# Designing an antibody against a DUF2129 protein

An arginine stands out from a helix on the target, a DUF2129 domain-containing protein from Mycoplasmatota, with glutamates and a leucine for neighbours. It offers a binder both a positive charge and a long stalk to lean against. The binder here is an antibody Fv, made of heavy and light variable domains.

Target sequence: MIQRKGIIVFYQSPKVIAEVERLGVHVTYKNENRNYLAGYVDATQFDKIKKLIETVKNVRKVEESLADMKDLDFED

Starting design: VH: QVQLVQSGAEVKKPGSSVKVSCKASGGSVNTRIASWVRQAPGQGLEWMGGIILIIGTANYAQKFQGRVTITADESTSTAYMELSSLRSEDTAVYYCAREVVLSKDEIDVVWGQGTTVTVSS VL: QSVLTQPPSVSEAPRQRVTISCSGSSSNNGSVLINWYQQLPGKAPKLLIYYDDDRASGVSDRFSGSKSGTSASLAISGLQSEDEADYYCAATNYSKNTKVFGGGTQLTVL

The two are predicted to dock like this:
């Protein structure tokens, strides 16, 4: 059984989106006005992928998302 | 400083396989992607595939899908590329390359010296 | 299938400026990152530019990259004889996690 874990990547440049996808994040949502993306990864690889994405230029921070990936909604 | 040393030149017959190694030394902890690129005589660069070292995920160019396997051994800091069902058109110099994070804002790509593979009957 | 088109050759006089173009086919998705590589005769390639316009470590500011739409350019100012080389653009297809090189451009400094 493949378990998924949600991941949120906050960035300083939209160039990060392509690189994050290349490095193993299945991107499902992008908010280019607020400079973040959300997606999922294989749960067994979450810590490795988070560490890897943190090495990407212009990545501000990486967090686990507990929200349903189909309905992300942020107030600000 | 990261250095990449590749295995030596090989002469192969059509239908056989070749496995080229690429060993990193001098700070390989900061490398994230190992890639394989070949160059036929008088021709341009051709990307074959790559592997994300920490997670072990490999991806290949469609042209080579089914014939190429890229692996890595973290205990020896060595990446490998194996190409099967060789043809004369596979005669080329095979390069390995690694993305290196030098600092927060500094990225480089380090290349091996190249490995000449000659496929002839 | 993405194809990156570069002129086969360009030439320019010393101390002048040259640009090398790199354009995608109609099948190019446009949301790709372009790298530029220099290959001196008999040598392995060297990264010059990544992420469209960021210079790699130790690369002179005489080299600059840009991208607009499906077209990317490498500019080299203050041309020197040591700049005679082959130059390649490369694009990453992030949806398939693959890469493609352009055909390469031979630069001659006359």
């Amino acid at each position: 059984m493949i378990q998924r874990k949600g991941i949120i990547v906050f960035y300083q440049s939209p160039k990060v989106i392509a690189e994050v996808e290349r490095l193993g994040v299945h991107v499902t949502y992008k908010n280019e006005n607020r400079n973040y993306l959300a997606g999922y990864v294989d749960a067994t690889q979450f810590d490795k992928i988070k560490k890897l994405i943190e090495t990407v230029k212009n990545v501000r921070k990486v967090e686990e998302s507990l929200a349903d990936m189909k309905d992300l909604d942020f107030e600000d | 400083q990261v250095q990449l040393v590749q295995s030596g030149a090989e002469v192969k017959k059509p239908g056989s396989s070749v496995k080229v190694s690429c060993k990193a030394s001098g700070g390989s902890v900061n490398t994230r992607i190992a890639s394989w690129v070949r160059q036929a005589p008088g021709q341009g660069l051709e990307w074959m595939g790559g592997i994300i070292l920490i997670i072990g995920t490999a991806n290949y160019a469609q042209k080579f899908q089914g014939r190429v396997t890229i692996t890595a051994d973290e205990s020896t800091s060595t990446a490998y590329m194996e190409l099967s069902s060789l043809r004369s058109e596979d005669t080329a110099v095979y390069y390995c390359a690694r993305e290196v994070v030098l600092s927060k804002d500094e990225i480089d790509v380090v290349w091996g010296q190249g490995t000449t593979v000659t496929v002839s009957s | 299938q993405s194809v990156l088109t570069q002129p086969p050759s360009v030439s320019e006089a010393p101390r002048q400026r040259v640009t090398i173009s790199c354009s995608g086919s109609s099948s190019n998705n446009g949301s790709v990152l372009i790298n530029w590589y220099q290959q001196l005769p008999g040598k392995a390639p060297k990264l010059l530019i990544y992420y469209d316009d960021d210079r790699a470590s130790g690369v002179s500011d005489r080299f600059s990259g840009s991208k607009s739409g499906t077209s990317a350019s490498l500019a080299i100012s203050g041309l020197q004889s040591e700049d005679e080389a082959d130059y390649y653009c490369a694009a990453t297809n992030y949806s398939k996690n693959t890469k493609v090189f352009g055909g390469g451009t031979q630069l001659t400094v006359l």

All structures and outcomes here express a structure prediction model's view of the interface, and none comes from the lab. Binder residues carry H: for the heavy chain or L: for the light chain, while target residues have no prefix. Numbering is sequential along each chain and follows no antibody scheme. Each candidate is made from, and compared with, the template, meaning the best design so far.

At the outset, the arginine, Arg22, forms a salt bridge with H:Glu99, and nearby Glu19 pairs with H:Arg32. Heavy-chain isoleucines cover Leu23, Ile49 and Leu52, while light-chain aspartates meet Lys15 and Lys57.

## The third loops beside Glu21 and Arg22

What happens when L:Y94G removes an aromatic side chain from CDR-L3?

The substitution is predicted to be beneficial. L:Tyr94 rested against Ala18 and Glu21. The glycine gives up those contacts and makes a backbone-to-backbone hydrogen bond with Arg22, while elsewhere L:Asp54 gains a salt bridge to Lys15. A small, flexible residue probably lets the loop's main chain approach the helix. This candidate becomes the template.

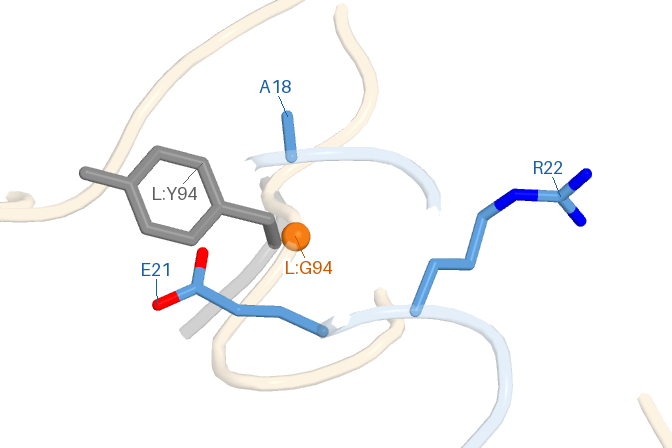
L:Y94G with target residues Ala18, Glu21 and Arg22, showing the old side chain in gray, the new one in orange and the target's residues in blue. The close-ups each come from a single predicted structure, whose polar contacts are dashed; the text counts only contacts that most of the models share.

How does L:S95Y, one position along, fare?

It is predicted to be neutral. Serine only grazes Glu21, and the much larger tyrosine does no more, so the ring appears to find no useful surface. The salt bridge from L:Asp54 to Lys15 disappears without an evident cost. The template keeps serine.

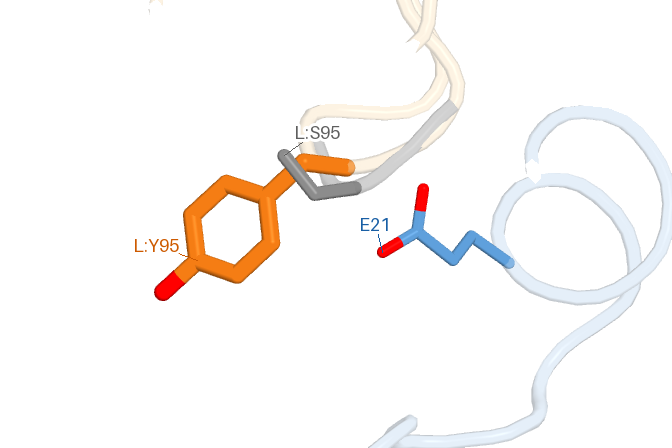
L:S95Y beside target residue Glu21.

What comes of combining H:I107Y/L:N97R, in CDR-H3 and CDR-L3?

Together they are predicted to be helpful. H:Ile107 had no steady target contact, and the tyrosine just brushes Arg22. L:Asn97 lay against Arg22 and hydrogen-bonded to its backbone. The arginine bonds to the backbone of Glu21 instead and lies along both Arg22 and Gly24. H:Arg32 also gains contact with Leu23 and Val56.

Arginine's reach may suit this spot, where the helix ends and backbone carbonyls tend to be available, but neither substitution is tested alone, so neither can take the credit. Both enter the template.

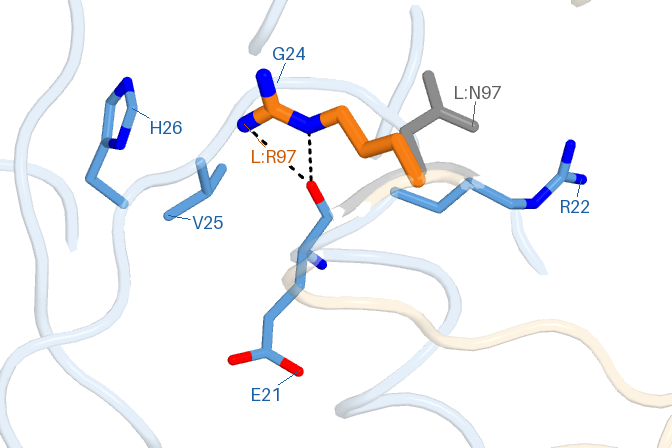
L:N97R with target residues Glu21, Arg22, Gly24, Val25 and His26.

## The Leu52 patch and the lysine flank

What is the effect of placing proline in CDR-H2 with H:I54P?

The prediction is a beneficial one. Isoleucine touched Lys48 and Leu52, whereas proline touches only Leu52, so the contacts alone do not explain the gain. Proline restricts the backbone and may steady the loop while still presenting a nonpolar face to the leucine. It is carried forward in the template.

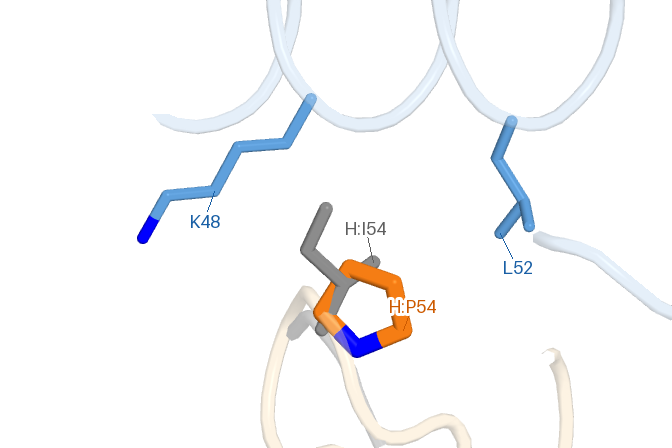
H:I54P with target residues Lys48 and Leu52.

Does lengthening a CDR-L2 acid with L:D54E make a difference?

The longer side chain is predicted to be harmless, though no improvement. Aspartate forms salt bridges with both Lys15 and Lys57. Glutamate keeps the bridge and close contact with Lys57 but loses Lys15, and L:Leu33 slips away from Glu19. Pairing with Lys57 seems sufficient at this position. The template is unchanged.

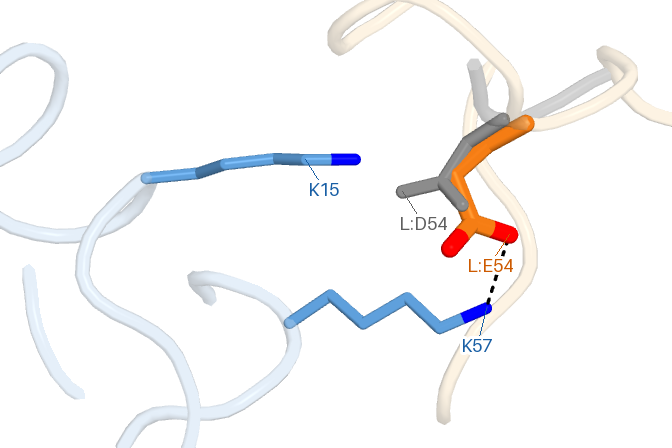
L:D54E with target residues Lys15 and Lys57.

What about the same exchange in CDR-H3, H:D105E?

This candidate is predicted to be neutral. The aspartate only skims Lys57, while glutamate reaches far enough to lie against it and form a salt bridge. Lys57 already has a partner in L:Asp54, and an exposed ion pair must compete with water, which may be why the new bridge adds nothing evident. Aspartate stays.

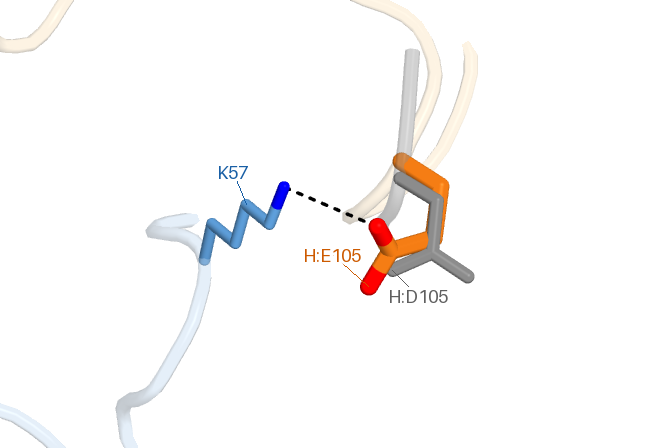
H:D105E beside target residue Lys57.

What follows when L:Y51F takes the hydroxyl off a CDR-L2 tyrosine?

Its removal is predicted to be harmless. The side-chain hydrogen bond to Glu19 goes, but phenylalanine preserves the backbone hydrogen bond to Lys15 and still sits against Glu19 and Val56. The ring and main chain appear to do the useful work. With nothing gained, the template retains tyrosine.

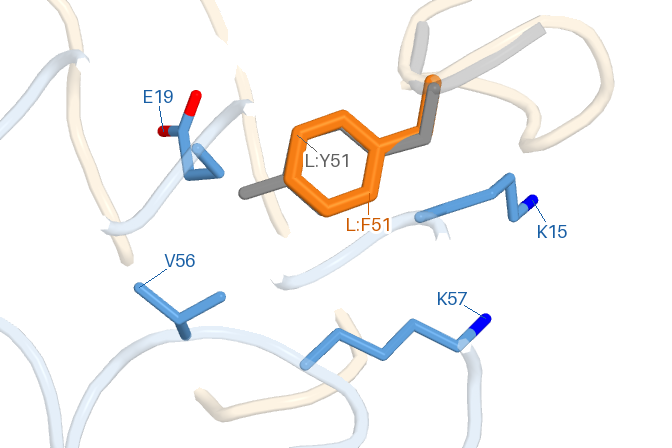
L:Y51F with target residues Lys15, Glu19, Val56 and Lys57.

## The heavy-chain loops across the two helices

How does the design respond to H:E99D/H:D105S, both in CDR-H3?

The pair is predicted to be strongly deleterious. H:Glu99 formed a salt bridge with Arg22. The aspartate loses it, yet remains close to the like-charged Glu19. Serine at H:105 gives up what was only a faint contact with Lys57.

H:Arg32 shifts too, leaving the vicinity of Arg22 and losing its hydrogen bonds to the side chain and backbone of Thr55. The contacts cast suspicion on H:99, although this candidate cannot separate the two substitutions. Neither is kept.

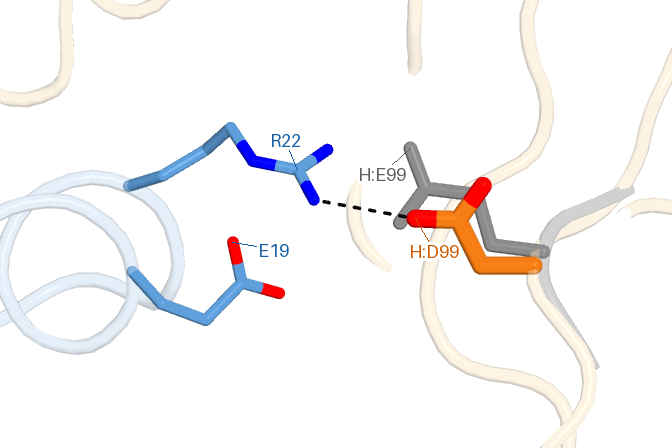
H:E99D with target residues Glu19 and Arg22.

Where does H:Y107F, in CDR-H3, leave the design?

Its predicted effect is neutral. Tyrosine had only a glancing contact with Arg22, and phenylalanine has no steady target contact. H:Lys104 loses its hydrogen bond to the Glu54 backbone, and L:Leu33 loses touch with Glu19, without a clear penalty. The hydroxyl therefore looks dispensable, but the template is left as it is.

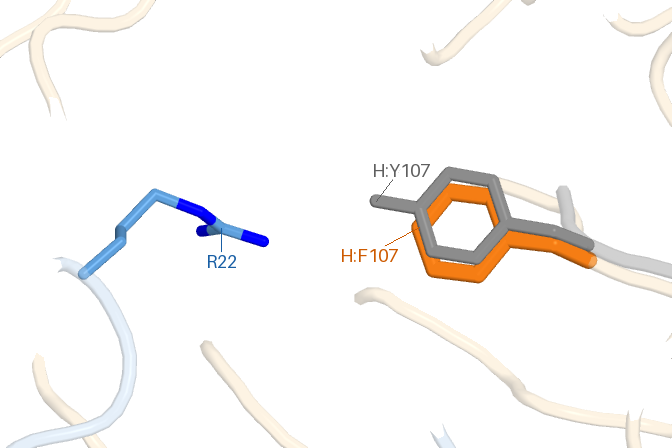
H:Y107F beside target residue Arg22.

What results from putting a small polar residue in CDR-H2 with H:I55S?

Serine here is predicted to be harmful. Isoleucine nestles against Gln45, Lys48 and Ile49, whereas serine scarcely reaches Gln45. Farther off, L:Asp54 sits less snugly against Lys57. The likely cause is lost nonpolar cover, since Ile49 and the carbon stretches of its polar neighbours suit a branched hydrocarbon side chain. The template keeps isoleucine.

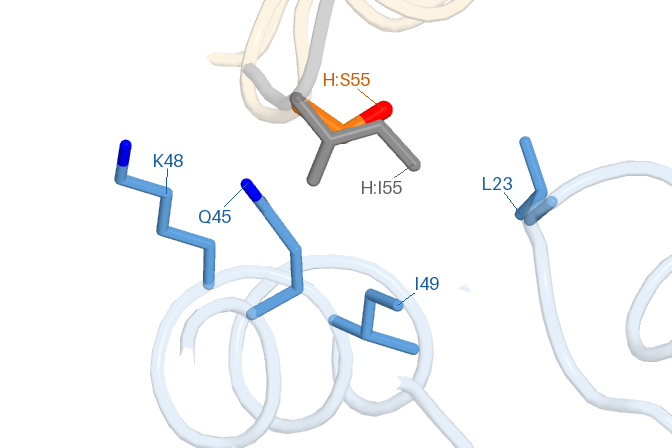
H:I55S with target residues Leu23, Gln45, Lys48 and Ile49.

## Around the helix from Lys15 to Arg22

How does a long basic side chain do in CDR-L1, as in L:S31R?

The candidate is predicted to be neutral. Serine lightly brushes Ala18, Glu21 and Lys30. Arginine settles against Ile17 and Ala18 but forms no salt bridge, and L:Leu33 loses its contact with Glu19. The changes may simply offset each other at this edge of the site. The substitution is not adopted.

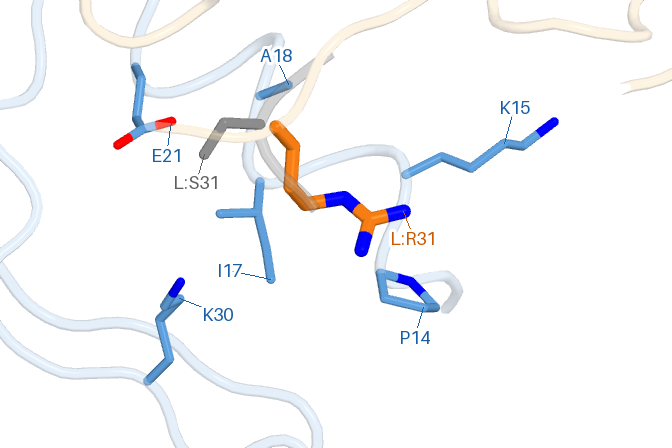
L:S31R with target residues Pro14, Lys15, Ile17, Ala18, Glu21 and Lys30.

What does L:Y50W do, in the framework just before CDR-L2?

Tryptophan is predicted to be harmless. L:Tyr50 hydrogen-bonded to Lys57 in the starting design but makes only marginal contact with it in the template, and the larger ring has no steady target contact at all. Direct contact from this position seems to matter little. Tyrosine remains in place.

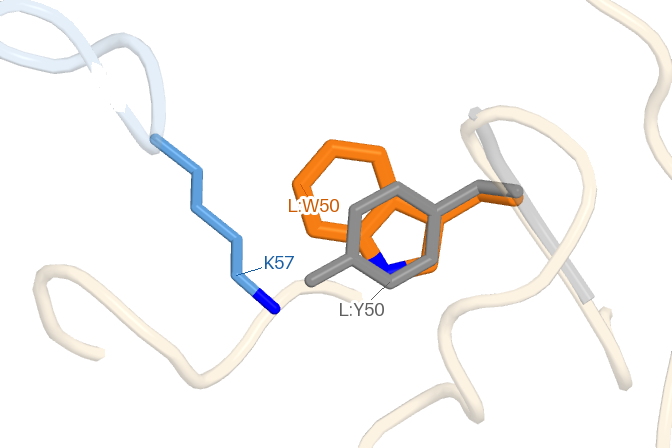
L:Y50W near target residue Lys57.

And how does H:E99D fare on its own?

It is predicted to be severely harmful. Again the salt bridge to Arg22 disappears while the acid stays near Glu19. H:Arg32 loses its hydrogen bond to the Thr55 backbone and its contact with Val56, and L:Leu33 parts from Glu19.

This substitution alone is thus enough for a large setback, with no change at H:105. The charge is identical and the side chain only one methylene shorter, which suggests that the cluster of Glu19, Arg22, H:Arg32 and H:Glu99 depends on exact spacing. Glutamate is retained.

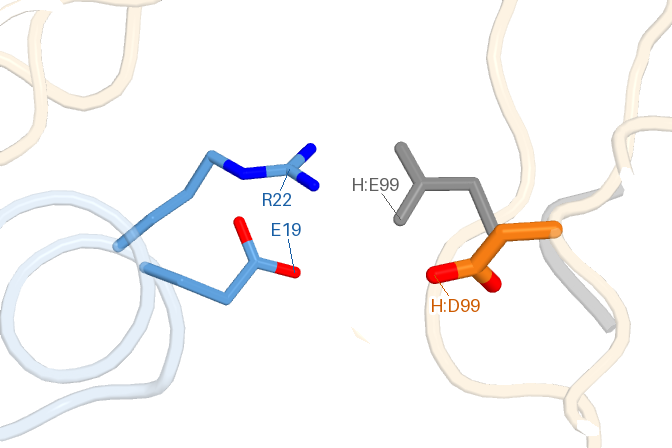
H:E99D with target residues Glu19 and Arg22.

What happens when L:G30R replaces a glycine in CDR-L1?

A neutral result is predicted. Neither glycine nor arginine makes steady contact with the target, so the added charge presumably sits in solvent. The template does not change.

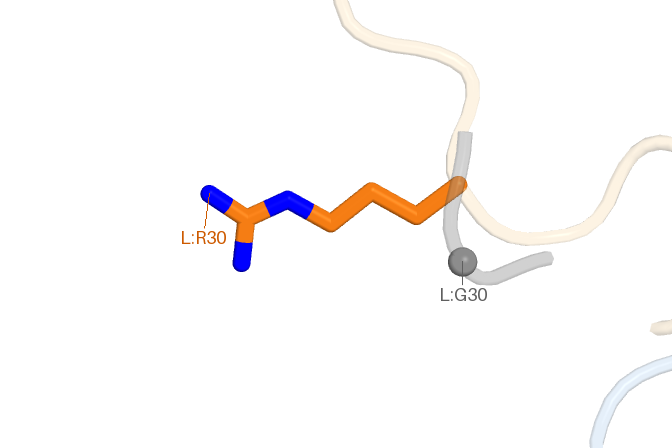
L:G30R, with no target residue close enough to be drawn.

## From Leu23 to the Lys57 loop

Does trading one CDR-H3 base for another, H:K104R, matter?

The swap is predicted to be harmless. Lysine hydrogen-bonds to the backbones of Glu54 and Val59 and rests on Thr55, while arginine merely skirts Lys57 and Val59. The contacts do not explain why so much can be lost at no clear cost. Lysine stays in the template.

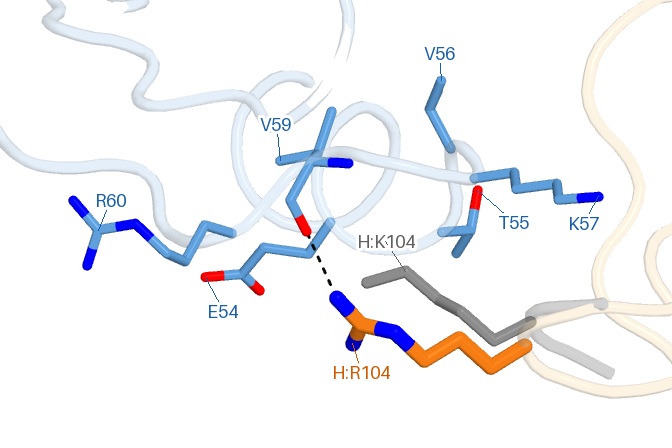
H:K104R with target residues Glu54, Thr55, Val56, Lys57, Val59 and Arg60.

What is the outcome of H:R32L/H:E99D, in CDR-H1 and CDR-H3?

The combination is predicted to be highly deleterious. H:Arg32 paired with Glu19, hydrogen-bonded to Thr55 and lay against Leu23, Leu52 and Val56. Leucine keeps only the Leu52 contact. H:Asp99 does bridge to Arg22 this time, and it is no longer close to Glu19. L:Arg97 gains a hydrogen bond to the Arg22 backbone, but contacts from H:Ile55 to Lys48, H:Lys104 to Glu54 and L:Thr92 to Arg22 are lost.

A bridge to Arg22 is evidently not enough. Every candidate with H:Asp99 lacks the hydrogen bond from H:32 to the Thr55 backbone, hinting that the whole arrangement matters. Because H:E99D is already so damaging alone, the cost of H:R32L cannot be read from this pair. Both are discarded.

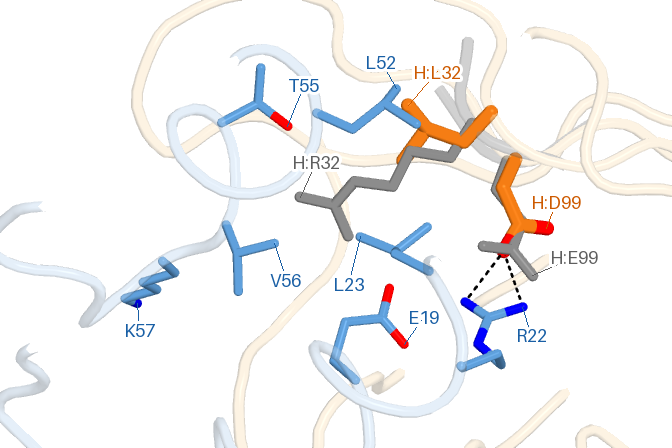
H:R32L/H:E99D with target residues Glu19, Arg22, Leu23, Leu52, Thr55, Val56 and Lys57.

How do the conservative substitutions H:I52M/L:D53E, in CDR-H2 and CDR-L2, work out?

They are predicted to be harmful as a pair. Methionine still meets Leu23, as isoleucine did, and glutamate preserves the salt bridge to Lys15. The losses are next door: H:Ile33 leaves Leu23, and L:Asp54 no longer pairs with Lys15, although that bridge has vanished before without harm. The longer side chains may displace their neighbours, but the blame cannot be assigned to either. The template takes neither.

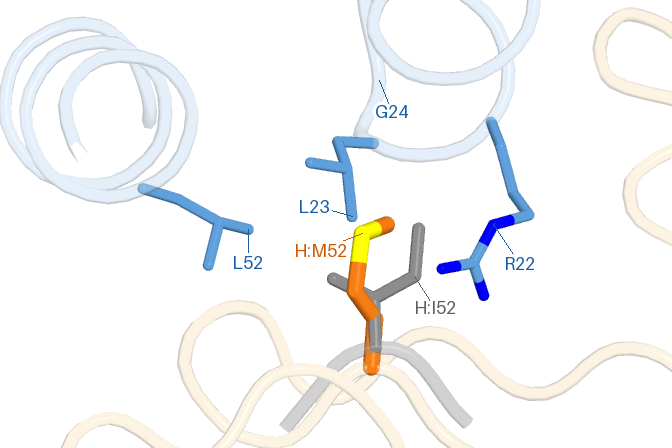
H:I52M with target residues Arg22, Leu23, Gly24 and Leu52.

What does glycine do in the light-chain framework, with L:Y50G?

The change is predicted to be deleterious. The slight contact with Lys57 is lost, but it was also lost with tryptophan at no cost. Here L:Asp54 additionally loosens against Lys57, and L:Arg97 leaves Gly24. A plausible reading is that a bulky ring at L:50 supports the surrounding loops, a job that tyrosine or tryptophan can do and glycine cannot. The template keeps tyrosine.

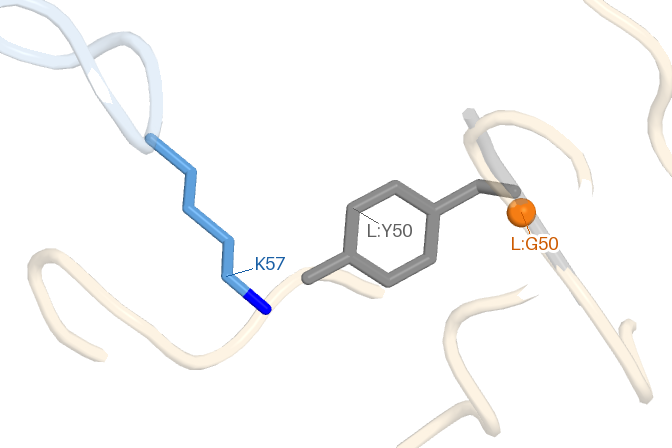
L:Y50G near target residue Lys57.

## The whole interface

The best design carries H:I54P/H:I107Y/L:Y94G/L:N97R. It is predicted to be far better than the starting design, and its interface is modelled with confidence.

Final design: VH: QVQLVQSGAEVKKPGSSVKVSCKASGGSVNTRIASWVRQAPGQGLEWMGGIILPIGTANYAQKFQGRVTITADESTSTAYMELSSLRSEDTAVYYCAREVVLSKDEYDVVWGQGTTVTVSS VL: QSVLTQPPSVSEAPRQRVTISCSGSSSNNGSVLINWYQQLPGKAPKLLIYYDDDRASGVSDRFSGSKSGTSASLAISGLQSEDEADYYCAATNGSKRTKVFGGGTQLTVL

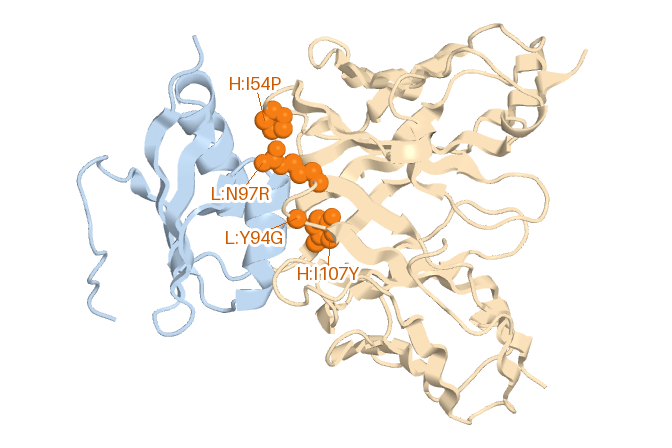
The whole final complex, with the target in pale blue, the binder in pale orange and the side chains that differ from the start as orange spheres.

At the centre of this site, the predictions favor glutamate at H:99 facing Arg22, beside an arginine at H:32 that pairs with Glu19 and hydrogen-bonds to Thr55. Over Leu23, Ile49 and Leu52 they favor nonpolar residues: isoleucine at H:55, proline at H:54, and the isoleucines retained at H:33 and H:52. Where the Arg22 helix ends, they favor backbone hydrogen bonds, with glycine at L:94 and, as a pair, arginine at L:97 and tyrosine at H:107.

On the flank, the best design meets Lys15 and Lys57 with acids at L:53 and L:54, and either aromatic tried at L:50 or L:51 serves. Extra bulk or charge at L:30, L:31 and L:95, or a longer acid at H:105, brings no predicted gain. The changes that the predictions advise against are shortening H:Glu99 above all, then putting a small polar residue at H:55, stripping the ring from L:50, and lengthening H:52 and L:53 together.